Tuning a nanobody against a Sel1 repeat-containing protein

A phenylalanine is the only aromatic residue in one mostly helical patch of a Sel1 repeat-containing protein. It shares that patch with leucines, isoleucines and valines, several glutamines and asparagines, and a scattering of charges. This is the site for a series of nanobody candidates, each made by one mutation of the running best. Every structure and effect described here is computed, and none comes from a binding experiment.

Target sequence: MNRTGRTLALGCLLLLHPLLANAGGNSLLIPAVGRCTLNTQPDNLPAALSACQQAAQGGDAQAQYELGQFYYDGKSTPRDLTQALNYFEQASLQGHAQAQYQLGLMFFRGEGVQANNIQAYIVLKMAAVNGSEDALDQADEVSGQMKKEDLEVATQVLGQIFRKYLLELQTAEGRTPFAPFPDSAKP

Starting nanobody: EVQLLESGGGEVQPGGSLRLSCAASGFTGGIPSMSWYRQAPGKQREWVSTILADGITIYAESVKGRFTISRDNAKNTLYLQMSSLRAEDTAVYYCAKPRNIHIVSPSEEDYDYWGQGTLVTVKP

Structure prediction before any mutation:
């Protein structure tokens, strides 16, 4: 199974404005049908998990985030930091701010992955841009522990991420002026 | 099993150009970040350049503007186009693949797979 679907490069999105474009628009208004919820009774958990996994496989960033939390917390299943990392990465690549924040903490703390302050800083800065209130302060804490050379690497990456994002907005649709990366509920 | 094999090294005059290749095989999973490192005689291995899974490229300050990293995903091949070569670029060049396919790091510890290297010699 190929994991290339985490890129933000959208093809030409030409269907404009109909209420029907809600599948590509404001997902905060998407009905609960197909939504992932893992806060459920134990006897319903297998069905809920299957629904969440299907939604995440289809690219639903909120479902990816919810599965990440599910494996990260270890409350209803044995803790699995490898699965948590994988799901947070998928949601993070779609601009999900809370997933980016959690992923940044995992890189900073070495949870499921060797600690990496460069990666932590990059992802936390993206989380802040996408609306996580706590991520900016956390990124400042991380940067205070970074060598100057590592901060220069991180800055190079961030600059290219923002440039690539701006180019994708310009080519995908003239109307998508945008707003920070949408929350996972948007698709 | 992941295997990495560098090629394209050789001798070149100052100001010259070379293109290094790294053939990758045995890879599974998503498209990885990949890096070039180099080791000059008597020095520690140093990071040169990284290309991320989504195509973002980053460079060490010493090679920025002179080297270009690229990848052909259909051929599973990583490239390093080197131009304006200088005597200090003389080194054995290695390609490397990290343990985590999405990691950005100049630290060698994050790379689990290394090629055997290809020698680049820039004449004095």
């Amino acid at each position: 199974m190929n994991r290339t679907g985490r890129t933000l490069a959208l093809g030409c999105l030409l269907l404009l404005h109909p209420l029907l474009a809600n599948a590509g628009g404001n997902s905060l208004l998407i009905p609960a049908v197909g939504r992932c919820t893992l806060n459920t009774q134990p006897d319903n958990l297998p069905a809920a998990l299957s629904a969440c996994q299907q939604a995440a496989q289809g690219g639903d960033a909120q479902a990816q985030y919810e599965l990440g939390q599910f494996y990260y917390d270890g409350k209803s299943t044995p803790r699995d930091l490898t699965q948590a990392l994988n799901y947070f990465e998928q949601a993070s690549l779609q601009g999900h701010a809370q997933a980016q924040y959690q992923l940044g903490l995992m890189f900073f703390r070495g949870e499921g992955v060797q600690a990496n302050n460069i990666q932590a800083y990059i992802v936390l800065k993206m989380a802040a841009v996408n609306g996580s209130e706590d991520a900016l302060d956390q990124a400042d804490e991380v940067s205070g522990q970074m060598k100057k050379e590592d901060l220069e690497v991180a800055t190079q990456v961030l600059g290219q991420i923002f440039r690539k994002y701006l180019l994708e907005l310009q080519t995908a649709e003239g109307r998508t002026p945008f707003a920070p990366f949408p929350d996972s509920a948007k698709p | 099993e992941v295997q990495l094999l560098e090629s394209g090294g050789g001798e070149v005059q100052p100001g010259g150009s070379l293109r290094l290749s790294c053939a990758a095989s045995g890879f599974t999973g998503g498209i990885p970040s990949m890096s070039w490192y180099r080791q000059a005689p008597g020095k520690q291995r140093e990071w040169v350049s990284t290309i991320l899974a989504d195509g973002i490229t980053i460079y060490a300050e010493s090679v920025k503007g002179r080297f270009t990293i690229s990848r052909d995903n259909a051929k599973n091949t990583l490239y390093l186009q080197m131009s304006s070569l200088r005597a200090e670029d003389t080194a054995v060049y290695y390609c490397a693949k990290p343990r985590n396919i999405h990691i950005v790091s100049p630290s060698e510890e994050d790379y689990d797979y290394w090629g055997q290297g290809t020698l680049v010699t820039v004449k004095p």

Residues are numbered in order along each chain, without an antibody numbering scheme. The starting nanobody is the first running best, and it has no reliably predicted position on the target.

The first candidate carries I58N, in the nanobody's CDR2 loop, and predicted affinity falls. A hydrophobic side chain gives way to a polar amide. Neither version docks convincingly, so contacts cannot explain the loss.

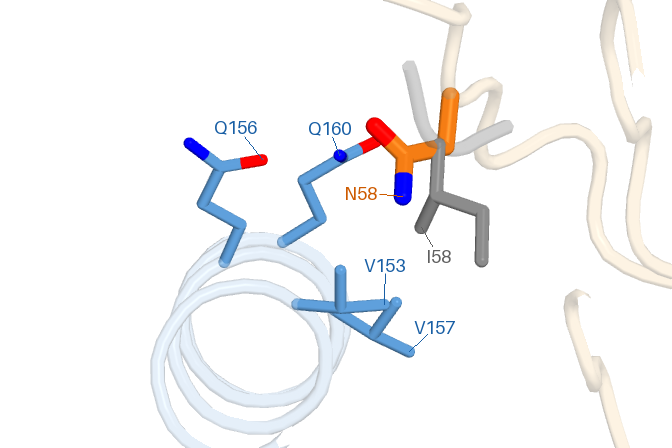
I58N, with the old side chain in gray, the new one in orange, and target residues V153, Q156, V157 and Q160 in blue. The close-ups each come from a single predicted structure, whose polar contacts are dashed; the text follows the consensus of the predictions, so the two can differ.

I58E puts a negative charge at the same position, and it also lowers predicted affinity relative to the start. The placement remains uncertain, though the two results together suggest that position 58 prefers a nonpolar side chain.

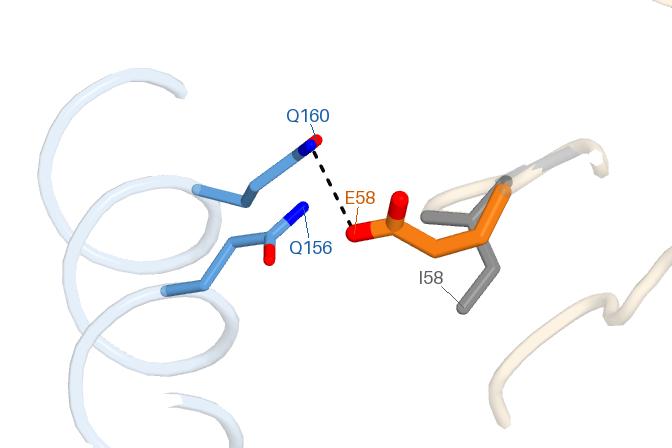
I58E with target residues Q156 and Q160, the old binder laid onto the new pose.

In CDR3, I103K brings a fall in predicted affinity. Lysine replaces a branched hydrocarbon with a flexible, charged chain. That may be costly to bury, but there is no dependable complex in which to check.

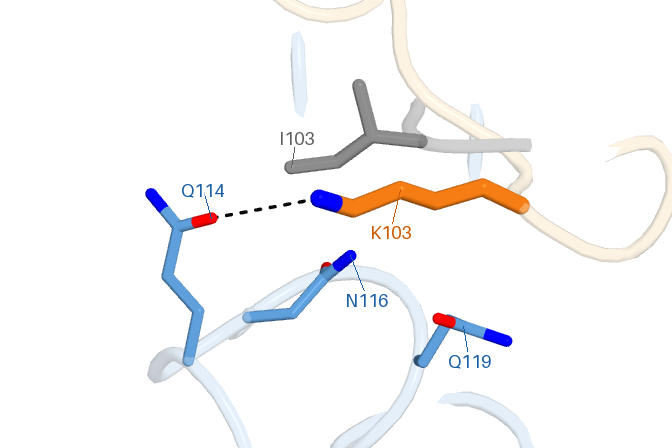
I103K with target residues Q114, N116 and Q119.

G55V, in CDR2, leaves predicted affinity about where it was. Valine adds bulk and restricts the backbone, yet the nanobody still has no settled position, and glycine stays.

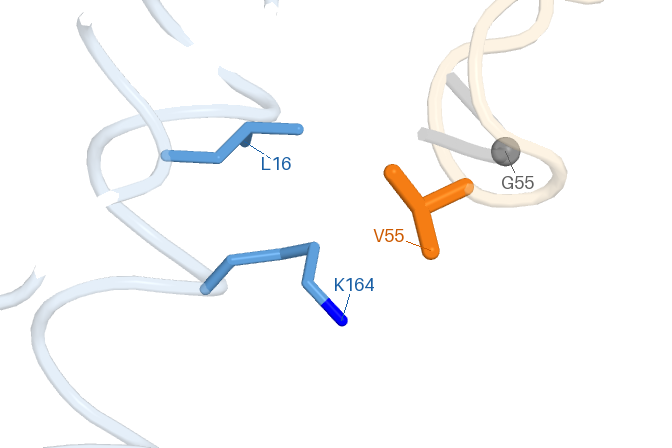
G55V with target residues L16 and K164, the old binder laid onto the new pose.

Next door, I56W makes predicted affinity fall. Tryptophan is hydrophobic like isoleucine but much larger, so shape may be the problem. The docking is too uncertain to confirm that.

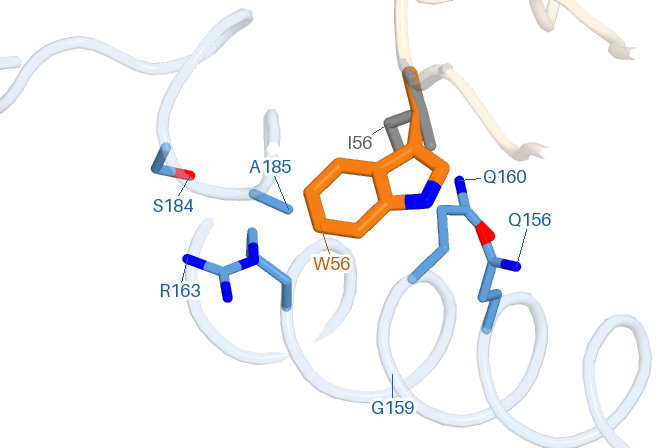
I56W with target residues Q156, G159, Q160, R163, S184 and A185, the old binder laid onto the new pose.

With T57Q, also in CDR2, predicted affinity holds roughly steady. This candidate does have an interpretable contact, a backbone hydrogen bond between its Q57 and target Q160. The bond comes with no clear gain, and the mutation is not kept.

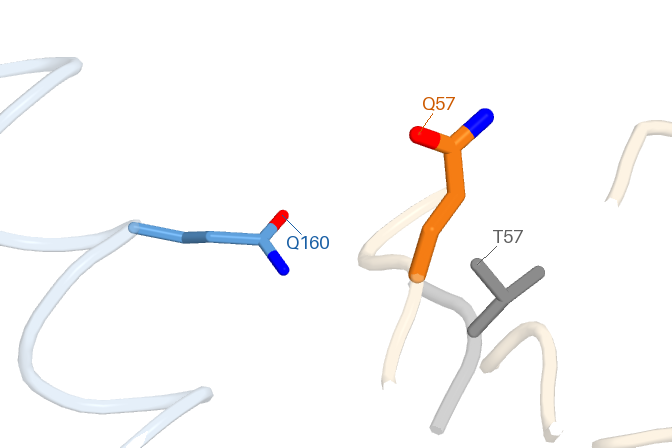
T57Q with target residue Q160.

S105D changes CDR3, and predicted affinity drops. A small hydroxyl becomes a charged carboxylate, with no trustworthy contacts before or after. The starting nanobody remains the running best.

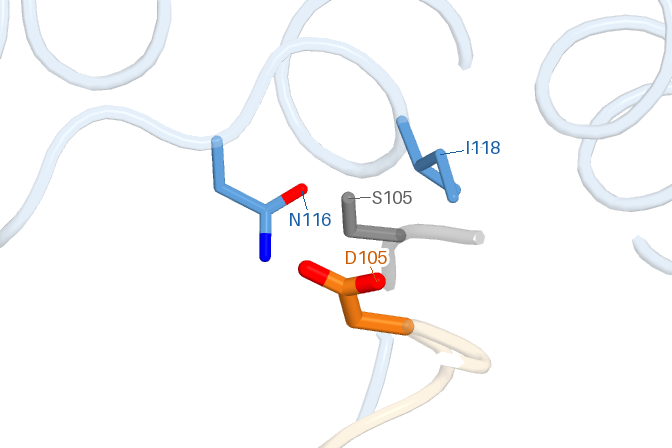
S105D with target residues N116 and I118.

One position along, P106R raises predicted affinity sharply. The nanobody now takes a well-defined position, in which its R106 forms a salt bridge with target D150 and rests against target V153. Arginine suits a helix with neighboring acidic and nonpolar residues, since it has a positive tip on a hydrocarbon stem. Removing proline may also free the loop to take a better shape, and this candidate cannot separate the two effects. P106R is carried forward.

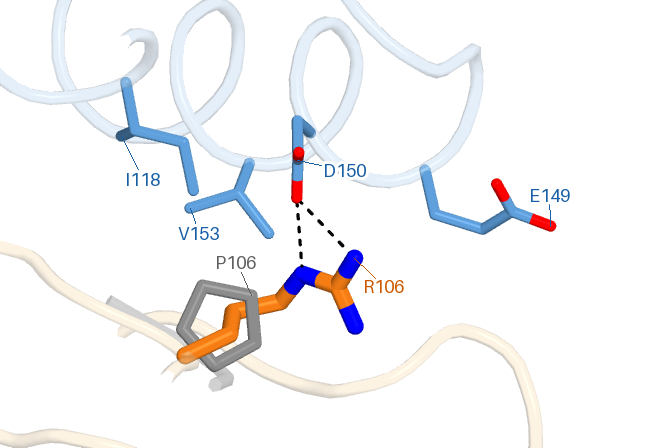
P106R with target residues I118, E149, D150 and V153.

On this new running best, the CDR2 mutation D54T makes little difference to predicted affinity. The aspartate has a salt bridge and a backbone hydrogen bond with target K164, whereas the threonine lies against target F181. Trading polar contacts for a nonpolar one appears to come out even, and D54 stays.

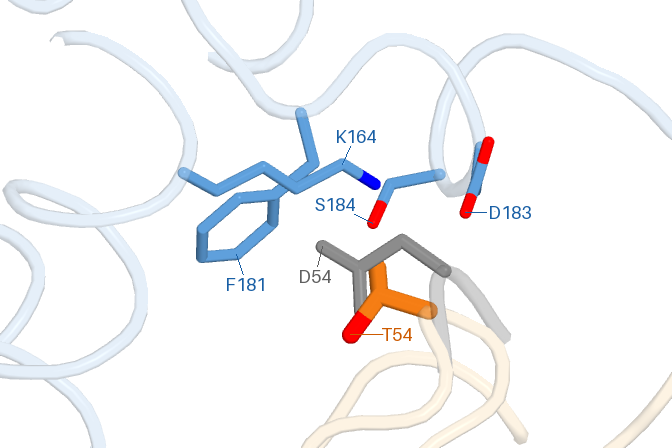
D54T with target residues K164, F181, D183 and S184.

D110S, in CDR3, also leaves predicted affinity essentially unchanged. The aspartate only grazes Q114 and N116 in a target loop, and the serine grazes just Q114. There seems to be little to lose or gain from such light contact, and the mutation is set aside.

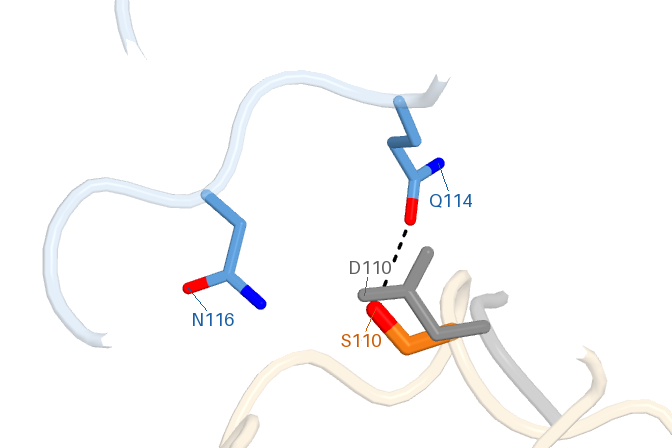
D110S with target residues Q114 and N116.

The next candidate carries S105L, and predicted affinity falls steeply. The CDR3 serine merely brushes target N116, but with leucine the whole nanobody loses its reliable placement. Since aspartate also fared worse here, the position may need a small residue, either for lack of room or to preserve the loop's shape.

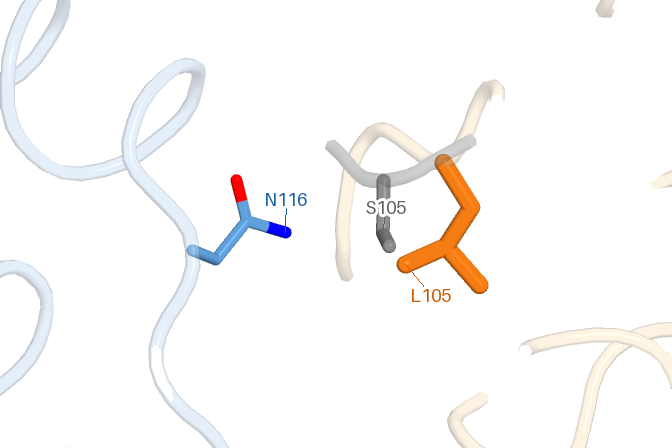
S105L with target residue N116.

With N100R, earlier in CDR3, predicted affinity rises. The asparagine makes a hydrogen bond to target E89. Arginine turns that into a salt bridge, hydrogen bonds to target N86 and lies against target L85, so its length and charge plausibly let it engage more of this helix. Nearby, the nanobody's H102 gains a backbone hydrogen bond to target Q119. The running best is now N100R+P106R.

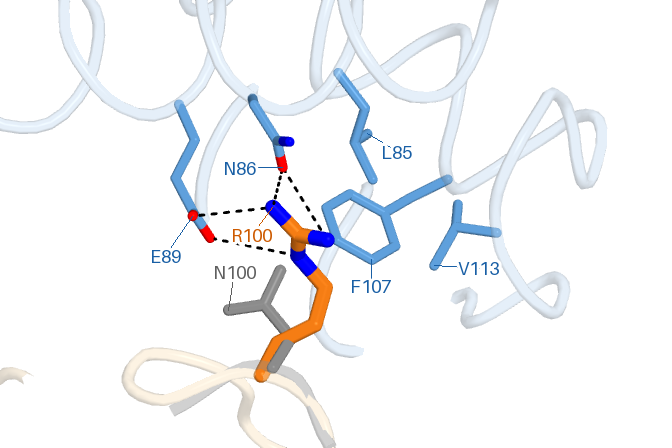
N100R with target residues L85, N86, E89, F107 and V113.

D110N lowers predicted affinity from that level. Locally little changes, as faint contacts with target Q114 and N116 persist and another appears with A115. Over in CDR2, however, the nanobody's I56 loses its packing against target I161. Serine removed the same charge without harm in an earlier background, so a subtle shift of the interface seems a likelier cause than the missing charge. D110 stays.

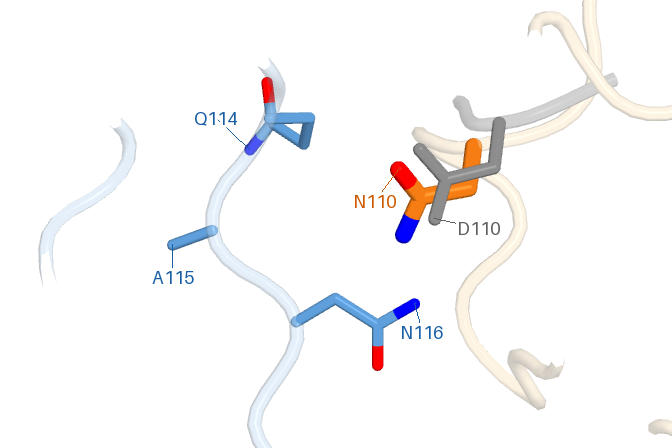
D110N with target residues Q114, A115 and N116.

Back in CDR2, I58V lifts predicted affinity. Isoleucine contacts target V157, while the slightly smaller valine nestles against V153, Q156 and V157. The nanobody's S107 also gains a hydrogen bond to target Q114. Valine may let the loop sit more snugly on the helix while keeping the nonpolar character that asparagine and glutamate lack. I58V joins the running best.

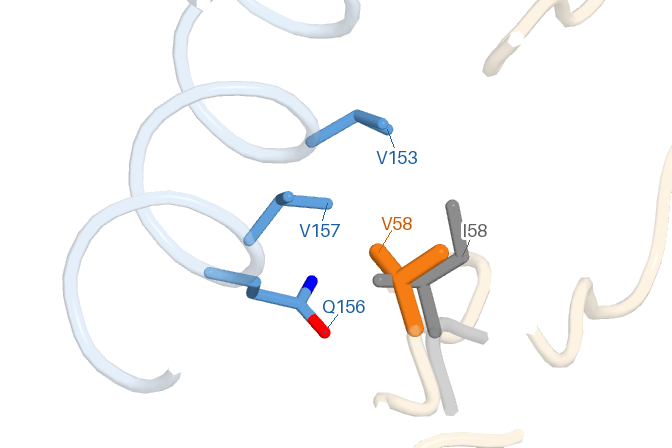
I58V with target residues V153, Q156 and V157.

R106N revisits CDR3, and predicted affinity stays about level. The arginine has a salt bridge with target D150 and leans on target E149 and V153. Asparagine offers only a hydrogen bond to D150, and the bond from nanobody S107 to target Q114 disappears. These losses cost surprisingly little, which suggests that the earlier gain at 106 owes more to removing proline, or to giving D150 a polar partner, than to positive charge. R106 is retained.

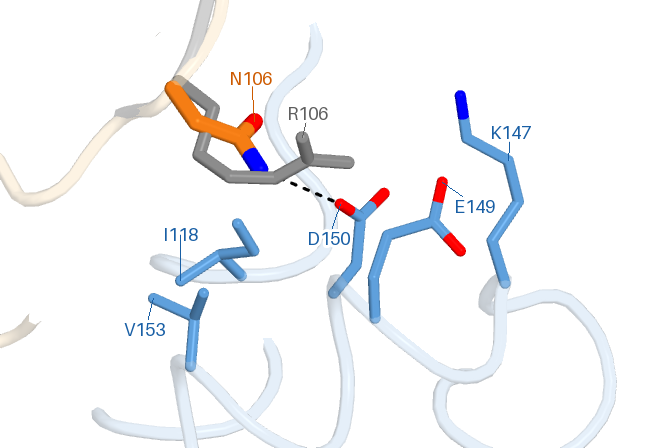
R106N with target residues I118, K147, E149, D150 and V153.

The best design overall is I58V+N100R+P106R, with a confidently modelled interface and a predicted affinity far above that of the start.

Final nanobody: EVQLLESGGGEVQPGGSLRLSCAASGFTGGIPSMSWYRQAPGKQREWVSTILADGITVYAESVKGRFTISRDNAKNTLYLQMSSLRAEDTAVYYCAKPRRIHIVSRSEEDYDYWGQGTLVTVKP

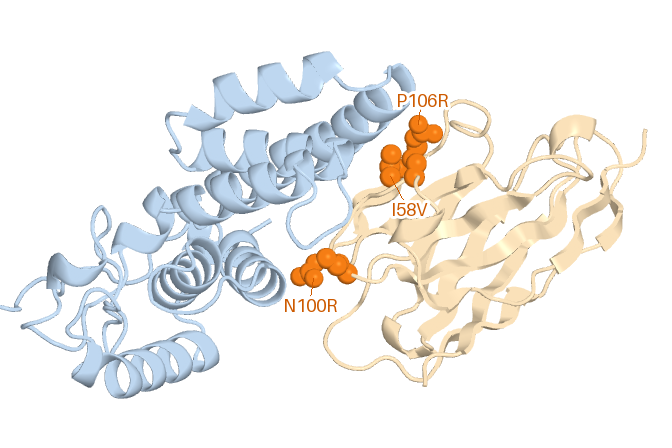
The whole final complex, with the target in pale blue, the binder in pale orange and the side chains changed by I58V+N100R+P106R as orange spheres.

The predictions favor a binder that covers the target's nonpolar surface with matching side chains. The nanobody's I56 and V58, helped by framework W47, cover the target helix bearing V153, V157 and I161. From CDR3, H102 meets target L93, I103 meets the lone aromatic F107, and V104 fits against target I118, I122 and V157. Backbone hydrogen bonds tie CDR2 to target Q156, Q160 and K164, and CDR3 to target N116 and Q119. Among the residues compared, valine does best at 58 and isoleucine at 56 and 103.

The predictions also favor partners for the target's acidic residues: arginine at nanobody position 100 for E89, and a hydrogen bond donor such as arginine or asparagine at 106 for D150. Position 105 does best as a small serine, while 54 tolerates threonine and 110 tolerates serine. The clearest choices to avoid are proline at 106 and leucine at 105, followed by asparagine at 110. Asparagine or glutamate at 58, tryptophan at 56, lysine at 103 and aspartate at 105 are disfavored too, though those comparisons come from nanobodies whose position on the target is uncertain.